The binder, a nanobody, covers a mostly nonpolar patch on its target, where strand residues lie beside the loop and helix at the start of the chain. The target is a DUF4828 domain-containing protein from Liquorilactobacillus.

Target sequence: MNISNRYIGKWNFKDDINGRVHILQITKTLNILIDNRELPGKIVHLDEKELLFLDTYGYHLRVDVSEDRPISLFDEADNQVYPVTRCENLGKTEVTKGK

Starting nanobody: EVQLVESGGGLVQPGGSLRLSCAASGRISSNGSMGWYRQAPGKGRELVAGIILIVGDTGYADSVKGRFTISRDNAKNTLYLQMNSLRPEDTAVYYCAFRDAVNISGNEESYDYWGQGTLVTVSS

Backbone model:
Amino acid sequence: MNISNRYIGKWNFKDDINGRVHILQITKTLNILIDNRELPGKIVHLDEKELLFLDTYGYHLRVDVSEDRPISLFDEADNQVYPVTRCENLGKTEVTKGK
Amino acid sequence: EVQLVESGGGLVQPGGSLRLSCAASGRISSNGSMGWYRQAPGKGRELVAGIILIVGDTGYADSVKGRFTISRDNAKNTLYLQMNSLRPEDTAVYYCAFRDAVNISGNEESYDYWGQGTLVTVSS
């Protein structure tokens, strides 16, 4: 099983202040976007349990995994942990209905 | 401390094949990525293909998808680029590069080590 597959996709999280939904996207080449804006930086660690990103300002983002699924995003700049859930895929629901 | 030495370039007719090699010496982190860049005369360097070392995932420029294959032999510490169905526009100096980051980047400034390059000429 490819380690990166569990991270690739789109994930919802809500900020603490306004409860606004943000979208974390991780691409096939493991680039990170927040709300469609690519974050400048680099991934400095990847394994089955975490993806660690270092931004150009020296702050980390860490995606934590449980049961092969991202469950949280730690944002060092905010000193906050955000629960994450997979974004619904509109086409997926249509296909699974088969009808 | 990392040295990268490319080989395998040469003159080939359109439609031909070449296999480029990049021998790496020194410490290569598994949390790194490697890639092949090319530079045609009078043009900037462009990413051709990259590989994420810890998982083996690859990415390709659209212009080479389906024709070029990047691969790595961990035992030999060697990166390969198999180039098939070569075209005159593939003519360039090809460079091997290493980045101390997991993810592949098209930004050449983010790469830490570069080889000297190997010339590929595709001409009838």

Residues are numbered sequentially along each chain. On the target, L30, I43 and L46 offered greasy surface, N31 and K42 added polar character, and N2, I3 and S4 formed a neighboring edge. The binder reached the patch with two of its variable loops. I52, V55 and D57 came from CDR2, and A101, V102, N103 and I104 from CDR3. Every structure and every binding verdict here is a computed prediction, and no experiment stands behind them. Each round tested one or two replacements on the reference, the best design so far.

## Round 1: V102S and N103H

Both residues sat in CDR3. V102 paired backbone to backbone with target I43 and packed against I43 and L46. N103 packed against L30 and I43, and its side chain hydrogen-bonded to N31 and to the backbone of I43.

With V102S and N103H installed, the binder was predicted to prove far inferior, so the reference stayed unchanged. The model did not settle on a reliable placement for either new residue. Serine probably gave up nonpolar contact and histidine replaced a compact amide with a ring, but the two effects cannot be separated.

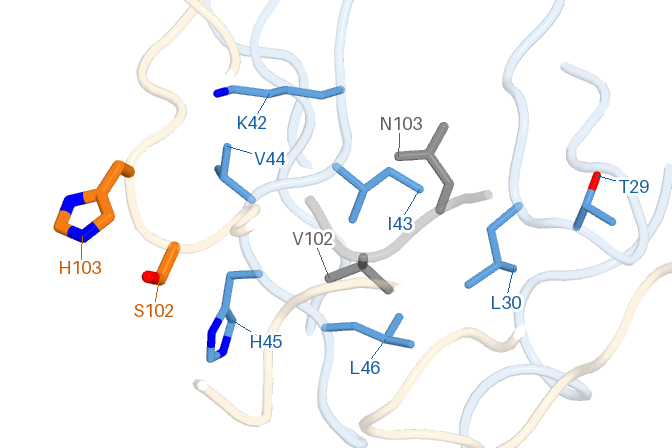
V102S and N103H laid onto the earlier design's pose, with the old side chains in gray, the new ones in orange and target residues, including L30, I43 and L46, in blue. The close-ups each come from a single predicted structure, whose polar contacts are dashed; only those that persist from model to model count as bonds in the text.

## Round 2: I52V

I52, in CDR2, packed against target T29 and L30.

Benchmarked against the reference, the I52V variant was predicted to rank lower for binding, and I52 was kept. No trustworthy contacts could be read for V52. Valine is nonpolar too, but smaller, so it may have covered T29 and L30 less fully.

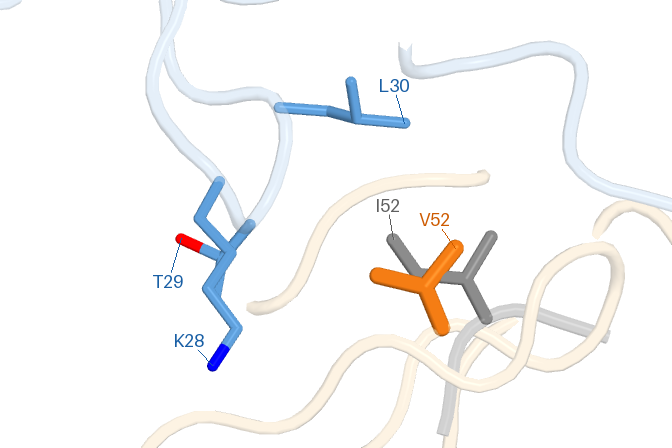
I52V beside target residues K28, T29 and L30.

## Round 3: V55F

V55, also in CDR2, packed against N2 and I3 near the start of the target chain.

V55F against the reference, on predicted binding: a large advantage to the reference, which carried on with V55. The model was unsure where F55 would sit. A plausible reason is size, since an aromatic ring needs much more room than valine.

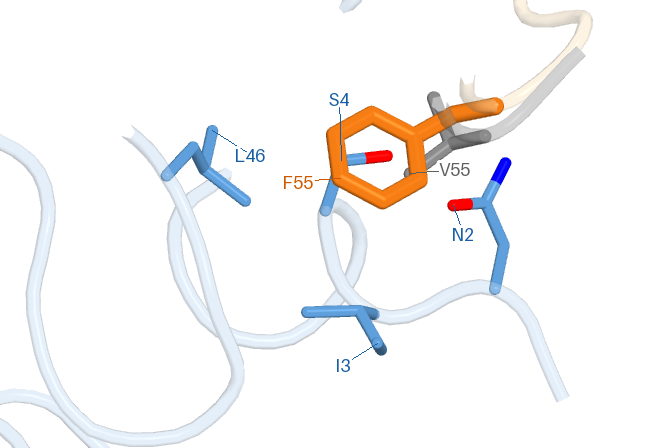
V55F beside target residues N2, I3, S4 and L46.

## Round 4: S33T

S33 lay in CDR1 and had no steady contact with the target.

In silico, S33T was expected to lower affinity for the target, and the reference kept its serine. T33 had no dependable placement either. With no contact to lose, the interface does not explain this result.

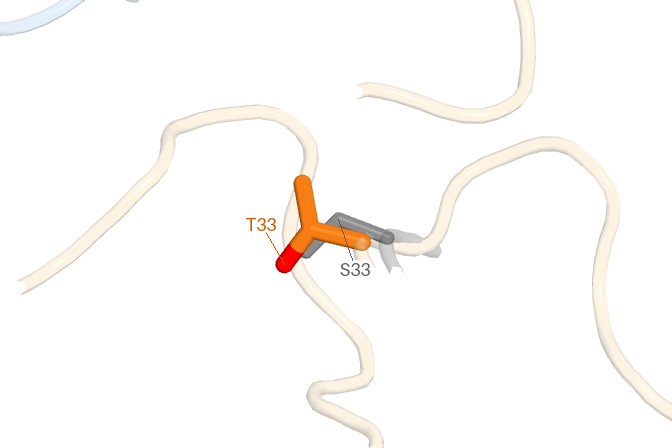
S33T, with no target residue close enough to be drawn.

## Round 5: I54A and V55T

These neighbors sat in CDR2. I54 only grazed target L46, while V55 packed against N2 and I3.

The prediction for I54A with V55T was that the binder would bind the target much worse, and neither replacement was kept. The placement of both new residues was uncertain. Alanine is smaller than isoleucine and threonine is more polar than valine, so the pair probably weakened the nonpolar contact, though the share owed to each is unknown.

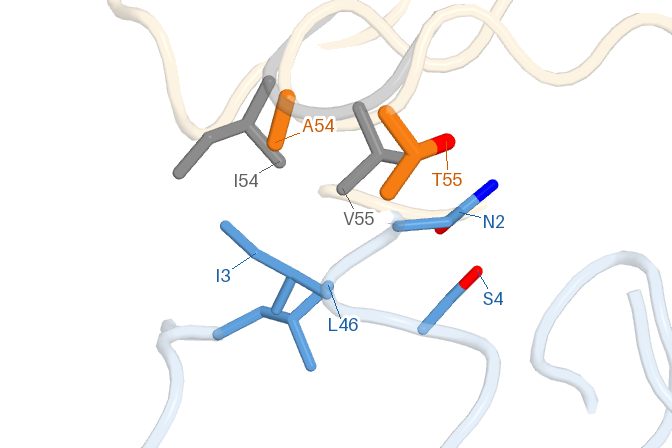
I54A and V55T beside target residues N2, I3, S4 and L46.

## Round 6: A101T

A101, in CDR3, packed its small side chain against target K42.

With A101T, the complex was predicted to form far less readily, so A101 remained. T101 could not be placed with confidence. Threonine is both bulkier and more polar than alanine, and either property may have disturbed a close fit.

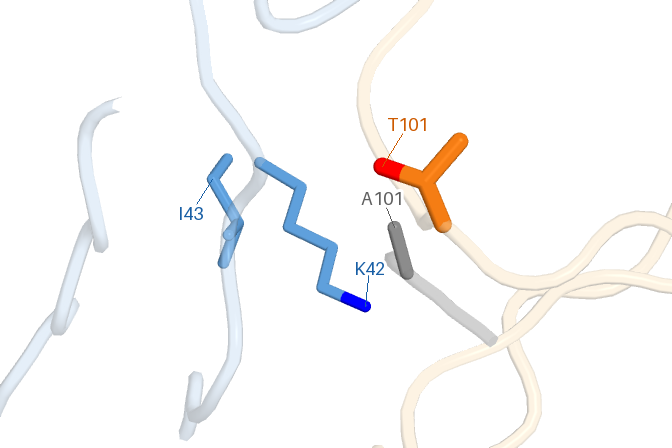
A101T beside target residues K42 and I43.

## Round 7: D57N

D57, in CDR2, hydrogen-bonded to target N2 and S4.

With D57N installed, the binder was predicted to prove far superior, and it became the new reference. N57 kept the bonds to N2 and S4, and its side chain gained one to the backbone of K28 while also packing against that residue. Elsewhere, N103 gained a hydrogen bond to the backbone of G41 and packing against K42. Asparagine is about the size of aspartate but uncharged, and its amide can both donate and accept hydrogen bonds, which may suit this polar corner better.

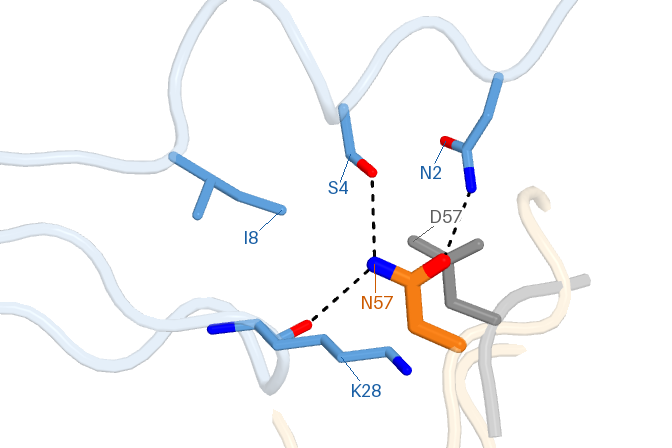
D57N beside target residues N2, S4, I8 and K28.

## Round 8: N57K

The new N57 was now itself replaced. It held the bonds to N2, S4 and the backbone of K28, and packed against K28.

Benchmarked against the reference, the N57K variant was predicted to rank far lower for binding, and N57 stayed. The model gave no reliable position for K57. Lysine is longer and positively charged, so it probably sat poorly beside the target's own K28.

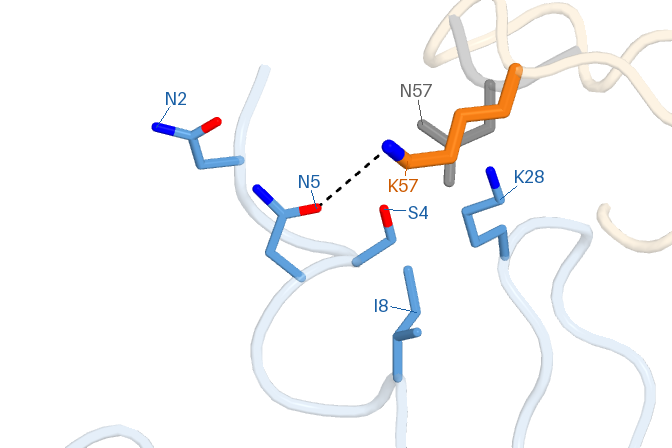
N57K beside target residues N2, S4, N5, I8 and K28.

## Round 9: N103D and I104L

In the reference, N103 packed against L30, K42 and I43, and its side chain hydrogen-bonded to N31 and to the backbones of G41 and I43. Next to it, I104 paired backbone to backbone with T29, packed against T29, and used its own backbone to bond to N31.

N103D with I104L against the reference, on predicted binding: a large advantage to the reference, which was left as it was. Neither new residue had a clear placement. Aspartate brings a negative charge and loses the amide's ability to donate, a likely handicap, but the contribution of I104L was not isolated.

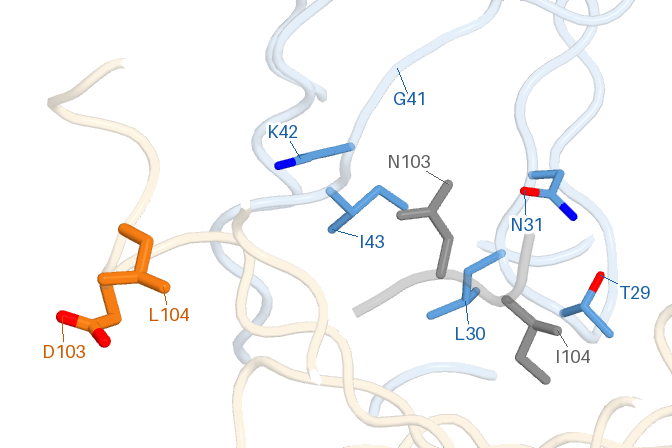
N103D and I104L laid onto the earlier design's pose, beside target residues T29, L30, N31, G41, K42 and I43.

## Round 10: R99N and S110D

R99 and S110 both belonged to CDR3. The side chain of R99 hydrogen-bonded to the backbone of target G41, and S110 made only marginal contact with K42.

In silico, the pair R99N and S110D was expected to lower affinity for the target, and neither was carried forward. N99 and D110 had no steady target contact, and N103 lost its bond to the backbone of G41. Asparagine is much shorter than arginine and may not have reached G41, though S110D could also have contributed.

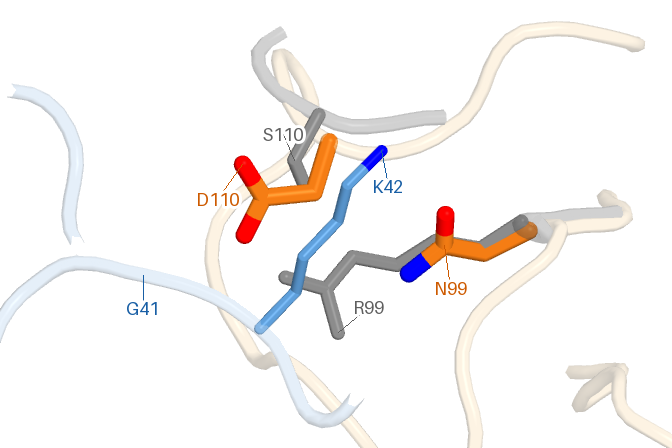
R99N and S110D beside target residues G41 and K42.

## Round 11: V55M and D100E

V55 now packed against N2, I3 and S4. D100, in CDR3, lay at the margin of K42.

The prediction for V55M with D100E was that the binder would bind the target much worse, so both original residues stayed. M55 packed against N2, I3 and L46, and its backbone hydrogen-bonded to N2, but it lost S4. E100 kept the same slight contact, and V102 no longer packed against L46. Methionine's longer side chain may have crowded the area, yet these modest shifts do not fully explain so large a drop.

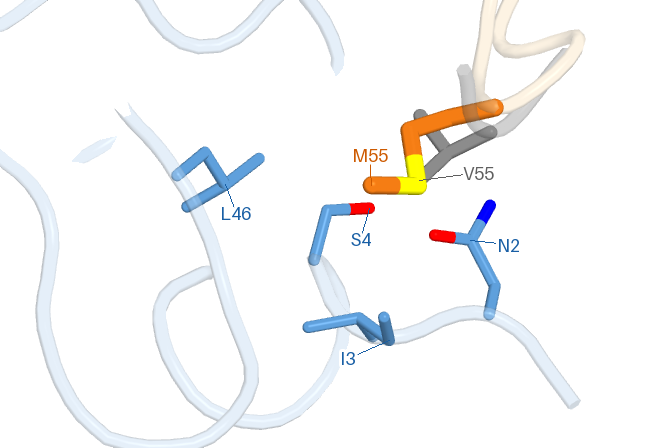
V55M beside target residues N2, I3, S4 and L46.

## Round 12: S110T

S110 was tested alone this time, from its marginal contact with K42.

With S110T, the complex was predicted to form about as readily, and the reference kept S110. T110 had no steady contact, and V102 lost its packing against L46. The side chain at 110 probably contributed little, so a small change there had little to disrupt.

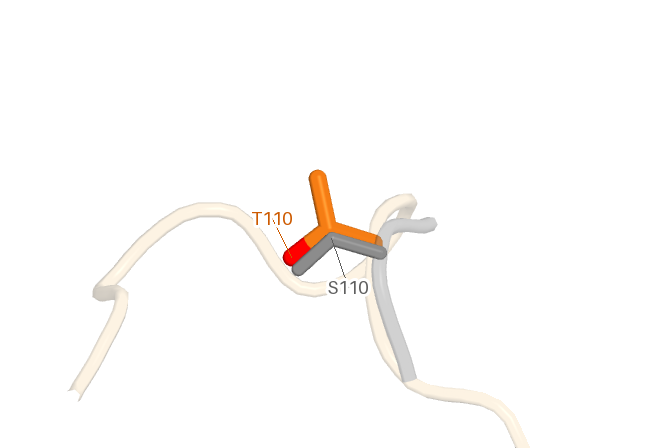
S110T, with no target residue close enough to be drawn.

## Round 13: N103Y

N103 still packed against L30, K42 and I43, with its side-chain bonds to N31 and the backbones of G41 and I43.

With N103Y installed, the binder was predicted to prove far inferior, and N103 was retained. Y103 had no settled position. Tyrosine is large and aromatic, and probably could not fill the place of a small amide.

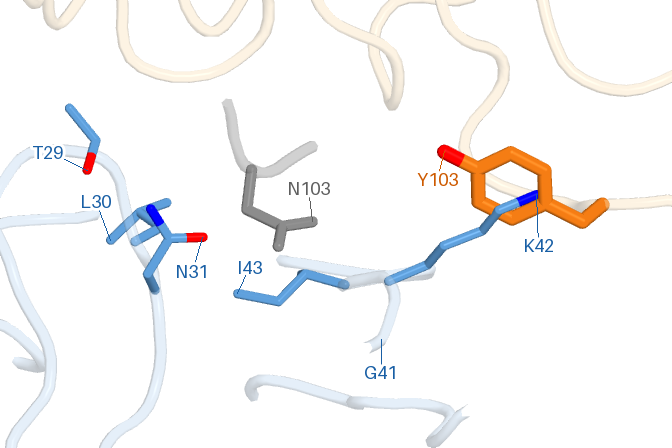
N103Y laid onto the earlier design's pose, beside target residues T29, L30, N31, G41, K42 and I43.

## Round 14: I54L and V102I

I54 merely brushed L46. V102 paired backbone to backbone with I43 and packed against I43 and L46.

Benchmarked against the reference, the variant with I54L and V102I was predicted to rank higher for binding, and both replacements entered the new reference. L54 now packed properly against L46. I102 kept its backbone pairing and its packing, and added H45. More nonpolar contact is the likely reason, but the two contributions were not separated.

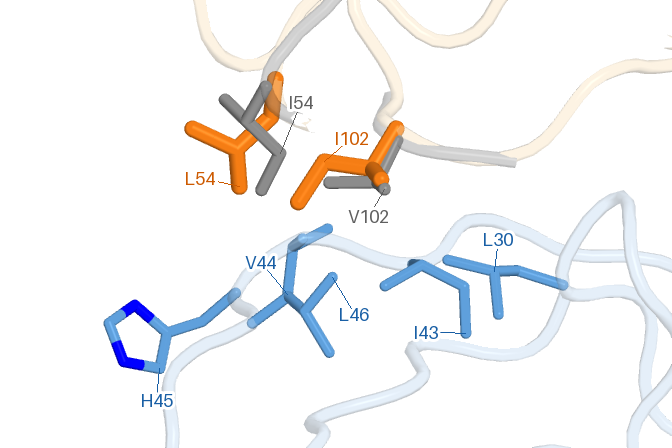
I54L and V102I beside target residues L30, I43, V44, H45 and L46.

## Round 15: N103K

N103 held the same contacts as before, with L30, N31, G41, K42 and I43.

N103K against the reference, on predicted binding: a large advantage to the reference, so N103 stayed. The model could not fix a position for K103. Lysine is longer and carries a positive charge, probably unwelcome beside the target's K42.

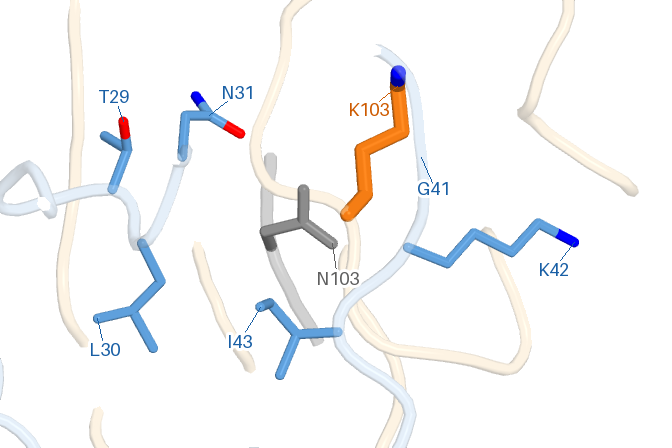
N103K laid onto the earlier design's pose, beside target residues T29, L30, N31, G41, K42 and I43.

## Round 16: L54T

L54, from round 14, packed against target L46.

In silico, L54T was expected to lower affinity for the target sharply, and L54 was kept. T54 had no steady contact, the binder's pose shifted, and V55 lost its packing against I3. Threonine is smaller and more polar than leucine, so it probably could not replace the nonpolar contact with L46.

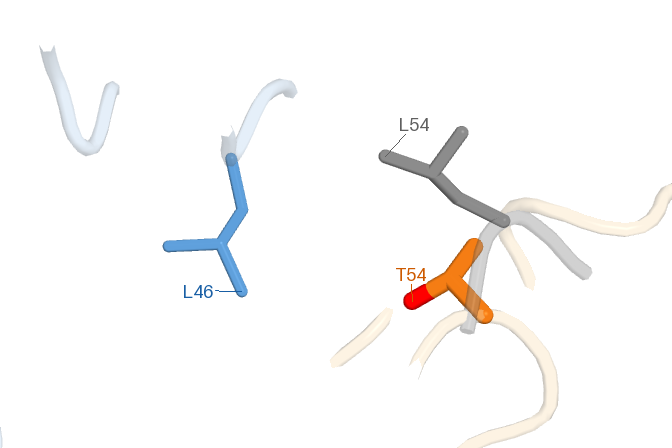
L54T beside target residue L46.

## The final design

The best design was the reference from round 14, which carries D57N, I54L and V102I. It was predicted to bind far better than the starting nanobody.

Final nanobody: EVQLVESGGGLVQPGGSLRLSCAASGRISSNGSMGWYRQAPGKGRELVAGIILLVGNTGYADSVKGRFTISRDNAKNTLYLQMNSLRPEDTAVYYCAFRDAINISGNEESYDYWGQGTLVTVSS

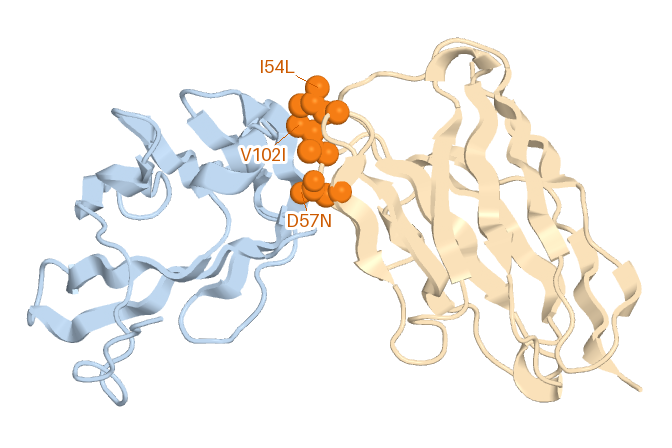
The whole final complex, with the target in pale blue, the binder in pale orange and the side chains that differ from the start as orange spheres.

## What this target wants from a binder

The predictions favor nonpolar side chains of the right size over the greasy patch. I52 did better than the smaller valine against T29 and L30. At 54, leucine against L46 is favored over threonine; its edge over isoleucine is less certain, because I54L arrived with V102I. At 102, a branched nonpolar residue facing I43 and L46 looks suitable, though V102 and I102 were never compared alone. Position 55 favors compact valine: phenylalanine alone fared far worse, as did threonine and methionine in pairs. A101 appears to need to stay small beside K42.

Two positions favor a neutral amide. N57 serves N2, S4 and the backbone of K28, where aspartate and lysine both did worse. N103 joins L30, N31, G41, K42 and I43, and histidine, aspartate, tyrosine and lysine all fared far worse there, the first two alongside a second replacement.

R99 probably helps by reaching the backbone of G41, and I104 by pairing with T29, but neither was tested alone. S110 tolerated threonine. The things to avoid are added charge at 57 or 103, bulk at 55 or 101, and polar replacements where L46 needs cover. S33 is a caution: even a residue without steady contact may matter, for reasons the interface does not show.